A glutamate sits on a surface loop of a flavin reductase from Alphaproteobacteria, with a proline on one side of it and a threonine and glycine on the other. This stretch is at the heart of the site that our nanobody is designed to cover. All the structures here are computed, and every change in binding is a prediction, not a measurement.

The target sequence: MNHIHKVKPQETVLSLRQTYLDAMSCIASSVNVVTTDGPAGRGGVTVTAMSSVSADASPPVLLVCLHHLSRATEAIRENGAFCVNVLGEDQHELSNVFAGRGDEERFSPGTWTPMETGSPRLHKSLAAFDCRVSQCLLINSHFVVFGEVEDIFMGEPHPPLLYANRDYAKIC

The starting nanobody: DVQLQASGGGSVQAGGSLRLSCVASQNIISFATLGWYRQVPGSQRERVALIHKEDTYYAGSVEGRFTISRDNAKNSIYLQMNNLKPEDSAVYYCRAFYGRAYWGQGTQVTVSS

Here is the predicted structure of the unmutated complex.
Amino acid sequence: MNHIHKVKPQETVLSLRQTYLDAMSCIASSVNVVTTDGPAGRGGVTVTAMSSVSADASPPVLLVCLHHLSRATEAIRENGAFCVNVLGEDQHELSNVFAGRGDEERFSPGTWTPMETGSPRLHKSLAAFDCRVSQCLLINSHFVVFGEVEDIFMGEPHPPLLYANRDYAKIC
Amino acid sequence: DVQLQASGGGSVQAGGSLRLSCVASQNIISFATLGWYRQVPGSQRERVALIHKEDTYYAGSVEGRFTISRDNAKNSIYLQMNNLKPEDSAVYYCRAFYGRAYWGQGTQVTVSS
Repeated sequence: MNHIHKVKPQETVLSLRQTYLDAMSCIASSVNVVTTDGPAGRGGVTVTAMSSVSADASPPVLLVCLHHLSRATEAIRENGAFCVNVLGEDQHELSNVFAGRGDEERFSPGTWTPMETGSPRLHKSLAAFDCRVSQCLLINSHFVVFGEVEDIFMGEPHPPLLYANRDYAKIC
Repeated sequence: DVQLQASGGGSVQAGGSLRLSCVASQNIISFATLGWYRQVPGSQRERVALIHKEDTYYAGSVEGRFTISRDNAKNSIYLQMNNLKPEDSAVYYCRAFYGRAYWGQGTQVTVSS
């Protein structure tokens, strides 16, 4: 923060938080729809905060970061399972629905079938990782949810949907 | 912990039938996502049939010939296999997912020409 006094309470000087968000927005990330279905019901949410953790001889492990108040997060934690559906470049409208944008009900677009955990897989995803929740760490407003990969669906090769500079992007 | 015990495998001529059973040691069958899987040595395990809530799903190679079912009172999962073919020969595993995966020990099915 600049030590010069502000004229108004408006944000005329970038905070660490704002600088962090601006810097993070430059990163190109794959766009995923993380889904669940089980005793706590069906849910899904668009996620870019997904990463491989380990591909070692134990089951492979990945993580996703989910807002702690999301209905999808509650369902994932209670069902103990989720599927990471990697979106292709032409699936930005699906991404918007699962981000809560527009009027469409989640799961109305796309074709879905249950994976081994019961978690919905998108028929035309690039890939899908069917996971068992192994642990959840609450950090501020988000859970870091670790998934042990139970099964993988490999779709037909095609370009991924990316998110960068606060907008959808694709590989040239 | 929950144990699944599979049985009903054996040898049969092509065109024959077998019924596999899988008994859970605890009452989870009514809540779980249930499945039968098969594996031929050297290959990955393949899903044959699934029950998720009230819906059933089948691999294309077995649709119309196999039927998955459950009996909640007996804590049991079944696979009725009709019109068996040599390519159905494999070790068959039952599975239940409820917060985590529980696997049966497998039962061998051998279909001769």

Residues are numbered sequentially along each chain, without an antibody numbering scheme. The glutamate is the target's E116, and it meets the nanobody's Y37 and R95. Nearby, the target's P114 is surrounded by the nanobody's R47, L50, H52 and Y57. Each mutant is built from, and compared with, the best design so far, which we call the template.

We begin with F to Q at position 97, in CDR3. The phenylalanine rests against the target's A81, T117 and R132. Predicted affinity decreases sharply, and the mutant cannot be placed on the target with confidence. A flat ring can cover a methyl group and the flank of an arginine at once, which a flexible, polar glutamine probably cannot.

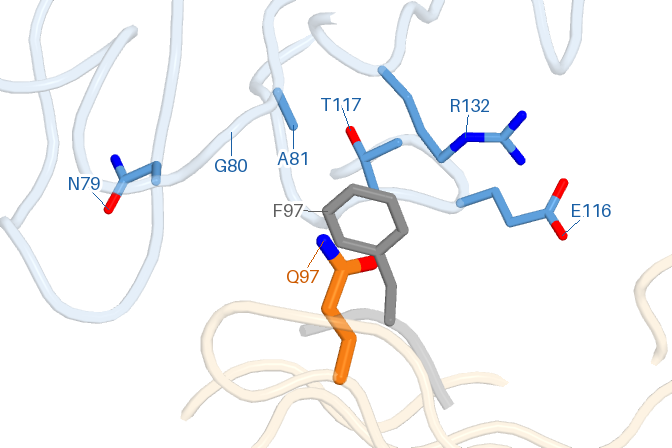
F to Q at position 97, with the old side chain in gray, the new one in orange and target residues, including A81, T117 and R132, in blue. Only one of the repeated predictions is pictured each time, with dashes for its possible hydrogen bonds; the text counts only contacts that most of the models share.

Next is Y to F at position 57, in CDR2, where the tyrosine lies against the target's P114. The mutant is predicted to bind worse and has no reliable pose. Only the hydroxyl is gone, so it may contribute something, though the tyrosine's modelled contacts do not reveal what.

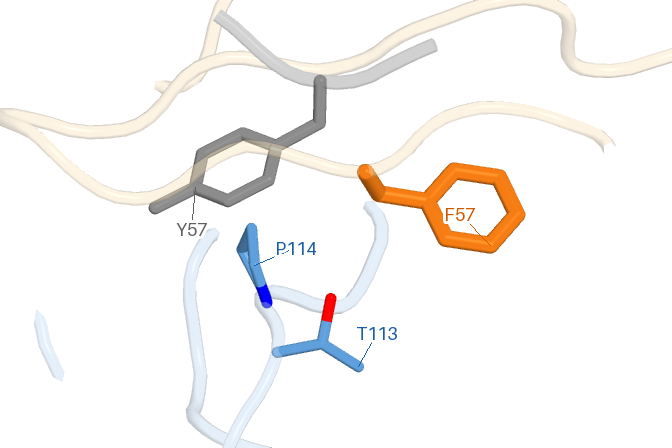
Y to F at position 57, beside the target's T113 and P114.

In CDR1, the change is T to A at position 33. The threonine touches the target's T117 and G118. This is predicted to impair binding, and the docking becomes uncertain. Alanine lacks both the hydroxyl and the branch of threonine, and may be too small to sit snugly against the loop.

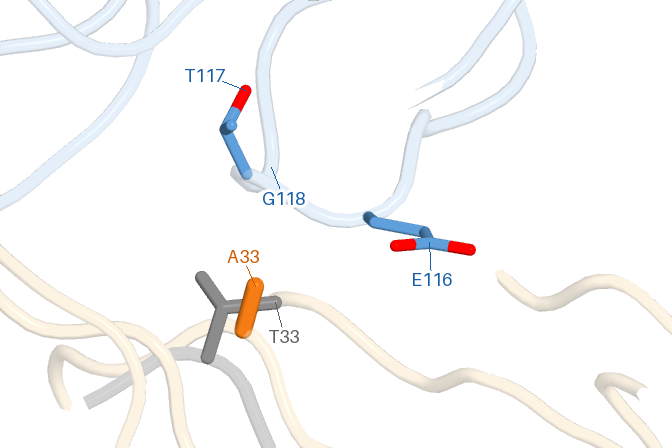
T to A at position 33, near the target's E116, T117 and G118.

With L to P at position 50, we alter another CDR2 residue in contact with the target's P114. Predicted affinity decreases steeply, leaving no trustworthy model of the complex. Proline has less reach than leucine and no backbone NH, so it could both lose the contact and distort the nanobody's strand.

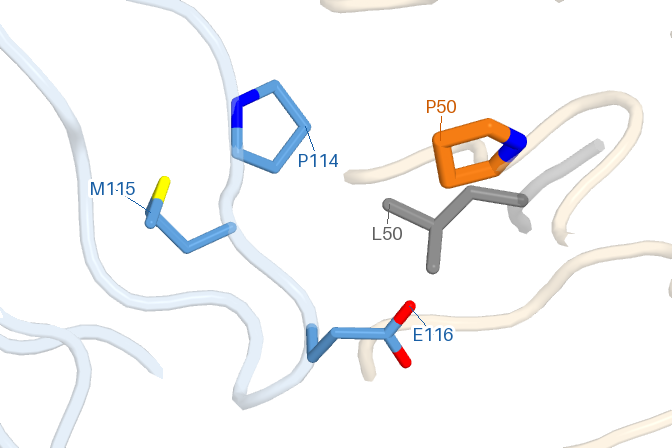
L to P at position 50, facing the target's P114, M115 and E116.

Y to R at position 57 swaps the ring lying on the target's P114 for a long, charged chain. The mutant is predicted to bind worse. The arginine hydrogen-bonds to the P114 backbone. Elsewhere, the nanobody's T33 bonds to the backbone of the target's G118, and its R47 gains a salt bridge to E116 while its R95 loses packing there. These new polar contacts apparently do not make up for losing the tyrosine.

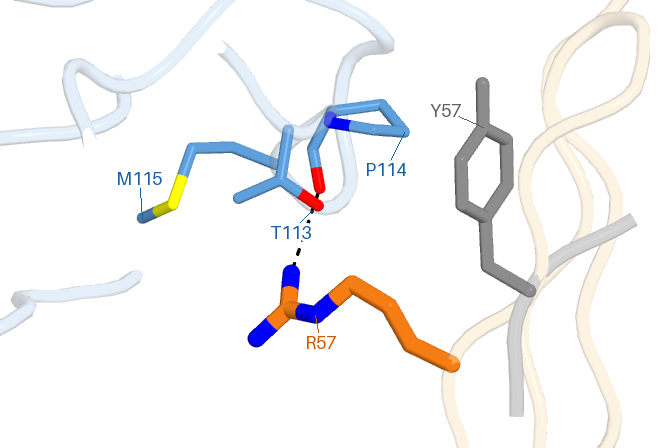
Y to R at position 57, with the target's T113, P114 and M115.

L to G at position 50 removes the side chain that meets the target's P114. Binding is predicted to be far worse, and no dependable pose emerges. Glycine likely leaves a gap beside the proline and loosens the nanobody's backbone.

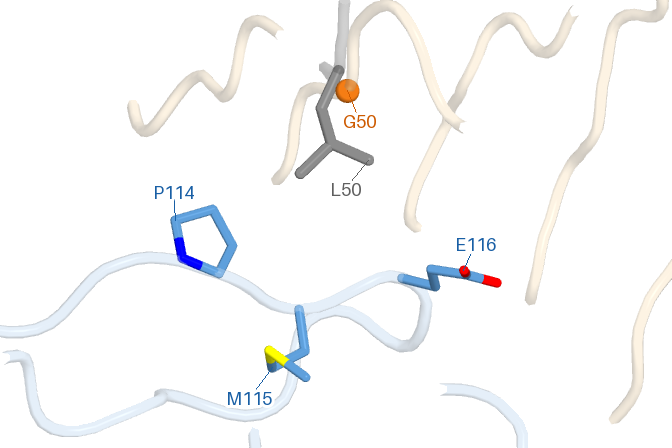
L to G at position 50, opposite the target's P114, M115 and E116.

Now take T to K at position 33, the residue touching the target's T117 and G118. The change is predicted to impair binding severely, and the mutant's placement is in doubt. Lysine may be too long for a spot so close to the target's backbone. Taken with the alanine result, this suggests a close fit around threonine.

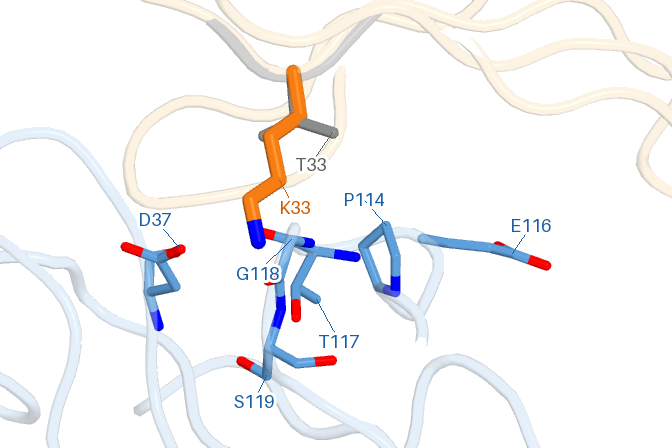
T to K at position 33, laid onto the template's pose, with target residues including D37, E116, T117 and G118.

Y to E at position 57 puts an acid where the ring meets the target's P114. Predicted affinity decreases, with no convincing pose. Since both charges have now fared poorly here, the loss of the tyrosine is the simpler explanation.

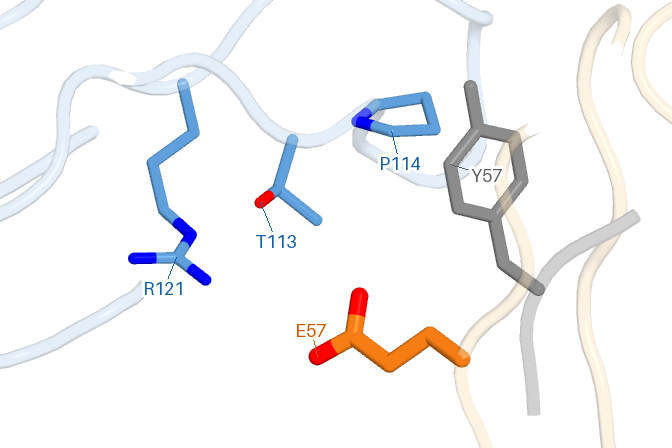
Y to E at position 57, near the target's T113, P114 and R121.

Back in CDR3 comes A to S at position 101. The alanine only grazes the target's E150. This change is predicted to improve binding. The serine hydrogen-bonds to E150, plausibly because its hydroxyl gives the carboxylate a partner while adding little bulk. S101 becomes part of the template.

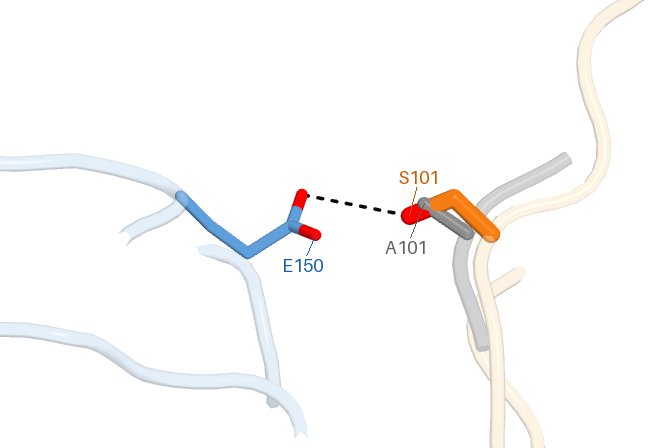
A to S at position 101, next to the target's E150.

L to V at position 50 shortens the side chain against the target's P114 but keeps it hydrophobic. The mutant is predicted to bind much worse, and its position on the target is unresolved. Proline, glycine and valine all fall short of leucine's length, so reaching P114 seems to be what matters.

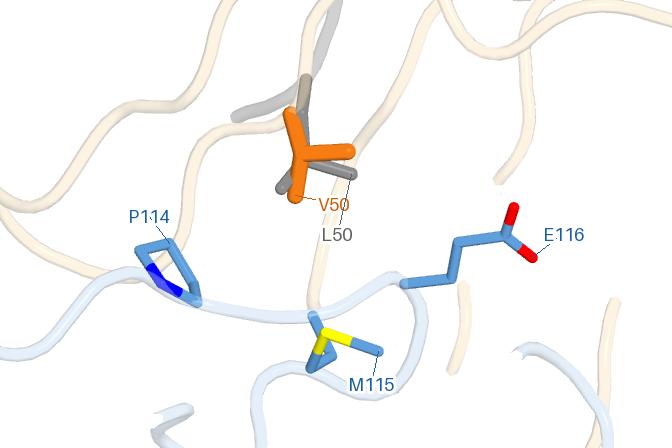
L to V at position 50, with the target's P114, M115 and E116.

The next mutant carries G to D at position 99, in CDR3. The glycine makes only glancing contact with the target's N79, G80 and R132. Predicted affinity decreases greatly, and no pose is credible. Although R132 is positive, the target's E78 and E150 also belong to this site and may make another acid unwelcome.

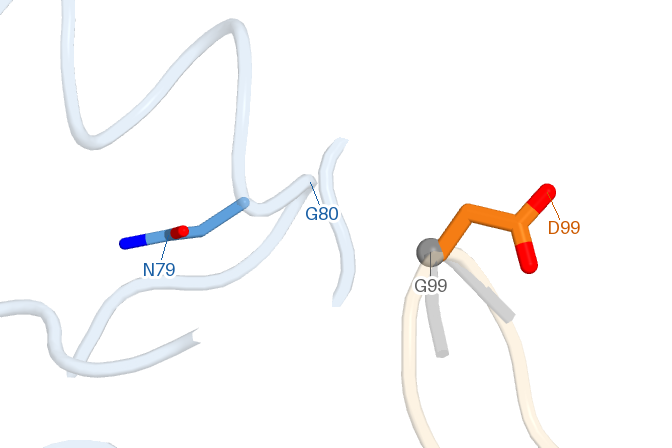
G to D at position 99, laid onto the template's pose beside the target's N79 and G80.

In CDR2, consider H to V at position 52. The histidine hydrogen-bonds to the target's D37 and presses against D37, P114 and G118. The mutant is predicted to bind better. Valine gives up the hydrogen bond but still touches D37 and G118. The nanobody's R47 and Y98 gain hydrogen bonds to the backbones of the target's M115 and E78, respectively, while its K53 loses a salt bridge to D37 and its T33 loses contact with G118. A compact residue may let the whole face settle more comfortably. The template now has V52 as well as S101.

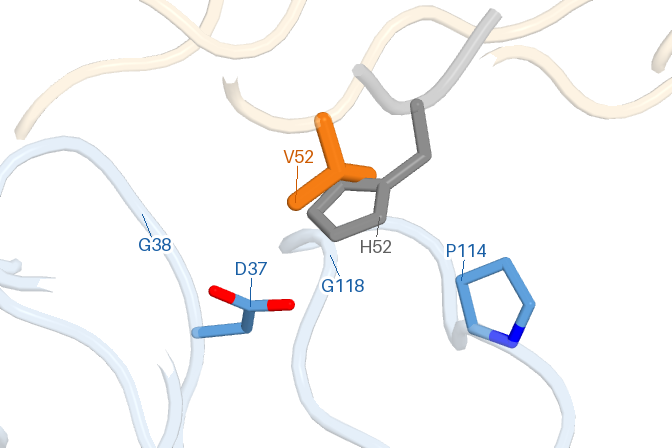
H to V at position 52, among the target's D37, G38, P114 and G118.

V to F at position 52 enlarges the residue now touching the target's D37 and G118. Predicted affinity decreases sharply, and the complex cannot be modelled with confidence. Phenylalanine is bulkier than either histidine or valine, so valine's advantage probably owes more to size than to hydrophobicity alone.

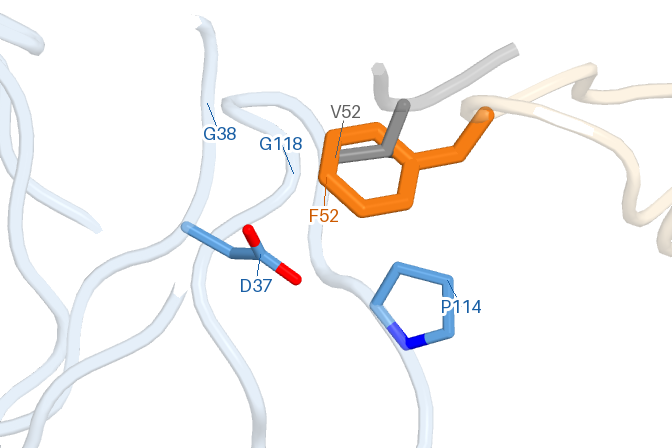
V to F at position 52, with the target's D37, G38, P114 and G118.

Y to N at position 98 replaces a CDR3 tyrosine that leans on the target's P39 and hydrogen-bonds to its E78 backbone. This is predicted to impair binding badly. Asparagine makes neither contact and merely brushes N79. The nanobody's K53 picks up contact with the target's G38, and a salt bridge to E116 passes from the nanobody's R47 to its R95. The short amide seems unable to span P39 and E78 as tyrosine does.

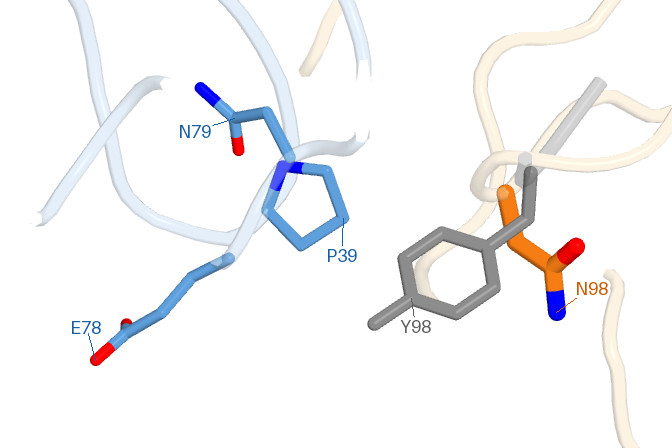
Y to N at position 98, near the target's P39, E78 and N79.

G to K at position 99 adds a long side chain where glycine skims the target's N79, G80 and R132. Predicted affinity increases. The new residue hydrogen-bonds to R132 through its backbone, and the nanobody's K53 regains its salt bridge to the target's D37 and touches G38. The lysine forms no salt bridge itself, so the gain may come from a shift in the loop or from a general attraction to the site's acids. K99 joins V52 and S101 in the template.

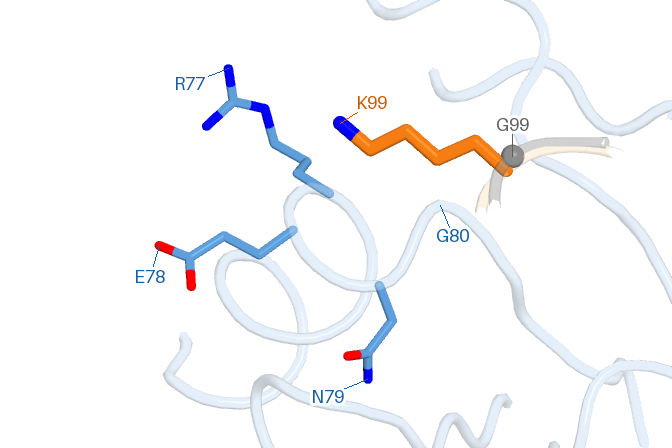
G to K at position 99, alongside the target's R77, E78, N79 and G80.

K to E at position 99 reverses the charge of the residue whose backbone bonds to the target's R132. The mutant is predicted to bind far worse and finds no reliable pose. Glutamate could in principle make the same backbone bond, so this result, like the aspartate one, points to negative charge as the problem.

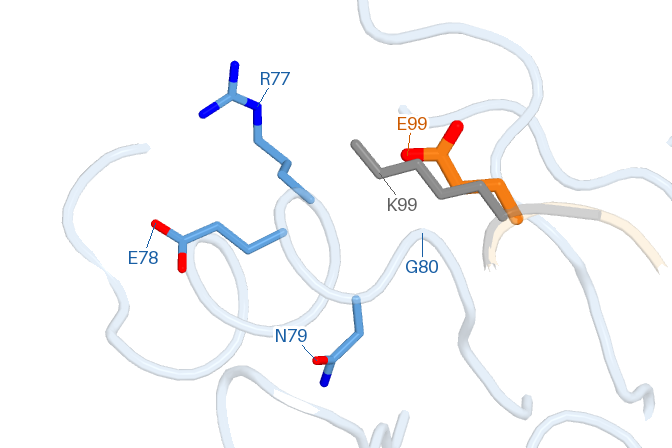
K to E at position 99, laid onto the template's pose near the target's R77, E78, N79 and G80.

Y to K at position 57 again replaces the tyrosine on the target's P114. Predicted affinity decreases by a wide margin. Lysine still touches P114, but a flexible chain is probably a poor substitute for a ring. As phenylalanine also falls short, the preference appears to be for tyrosine specifically.

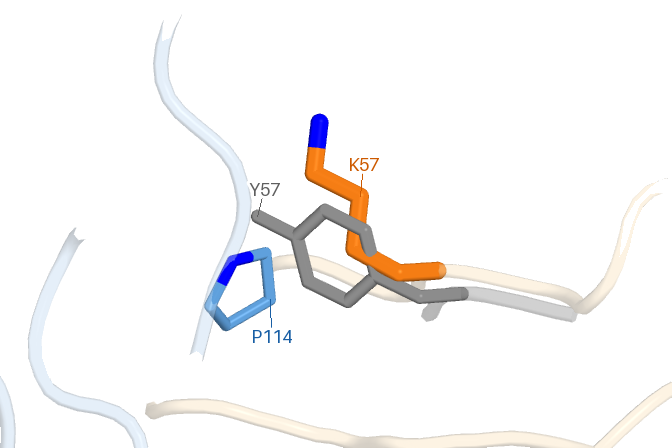
Y to K at position 57, against the target's P114.

The best design overall carries three changes: H to V at position 52, G to K at position 99 and A to S at position 101. It is predicted to bind far better than the starting nanobody, and its interface is modelled with confidence.

Its sequence: DVQLQASGGGSVQAGGSLRLSCVASQNIISFATLGWYRQVPGSQRERVALIVKEDTYYAGSVEGRFTISRDNAKNSIYLQMNNLKPEDSAVYYCRAFYKRSYWGQGTQVTVSS

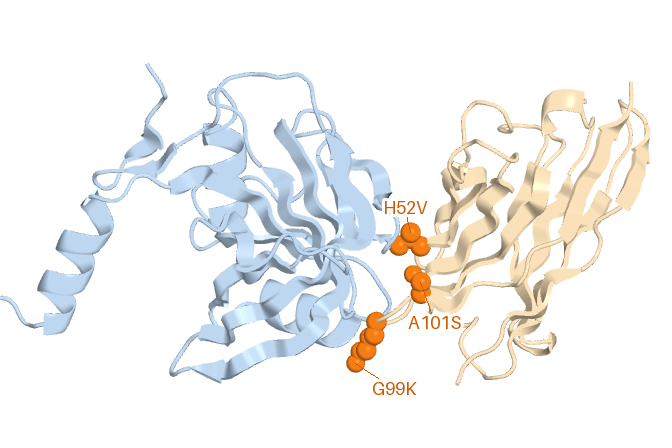
The whole final complex, with the target in pale blue, the nanobody in pale orange and the side chains that differ from the start as orange spheres.

So what does this target want? The predictions favor a close fit along its loop from P114 to G118, with the binder's leucine at 50 and tyrosine at 57 against the proline, threonine at 33 against T117, and a compact valine at 52 between D37 and G118. The binder's Y37, R47 and R95 surround the target's E116, and its K53 pairs with D37, though no mutant tests those four.

In CDR3, the predictions favor phenylalanine at 97 over the target's A81, T117 and R132, tyrosine at 98 to reach P39 and E78, and lysine at 99. Serine is preferred to alanine at 101, although its bond to the target's E150 is not evident in the final model. They argue against shortening the binder's residue 50, adding bulk at 33 or 52, trimming 33 to alanine, placing an acid at 99, and trading the aromatic residues at 57, 97 or 98 for polar or charged ones.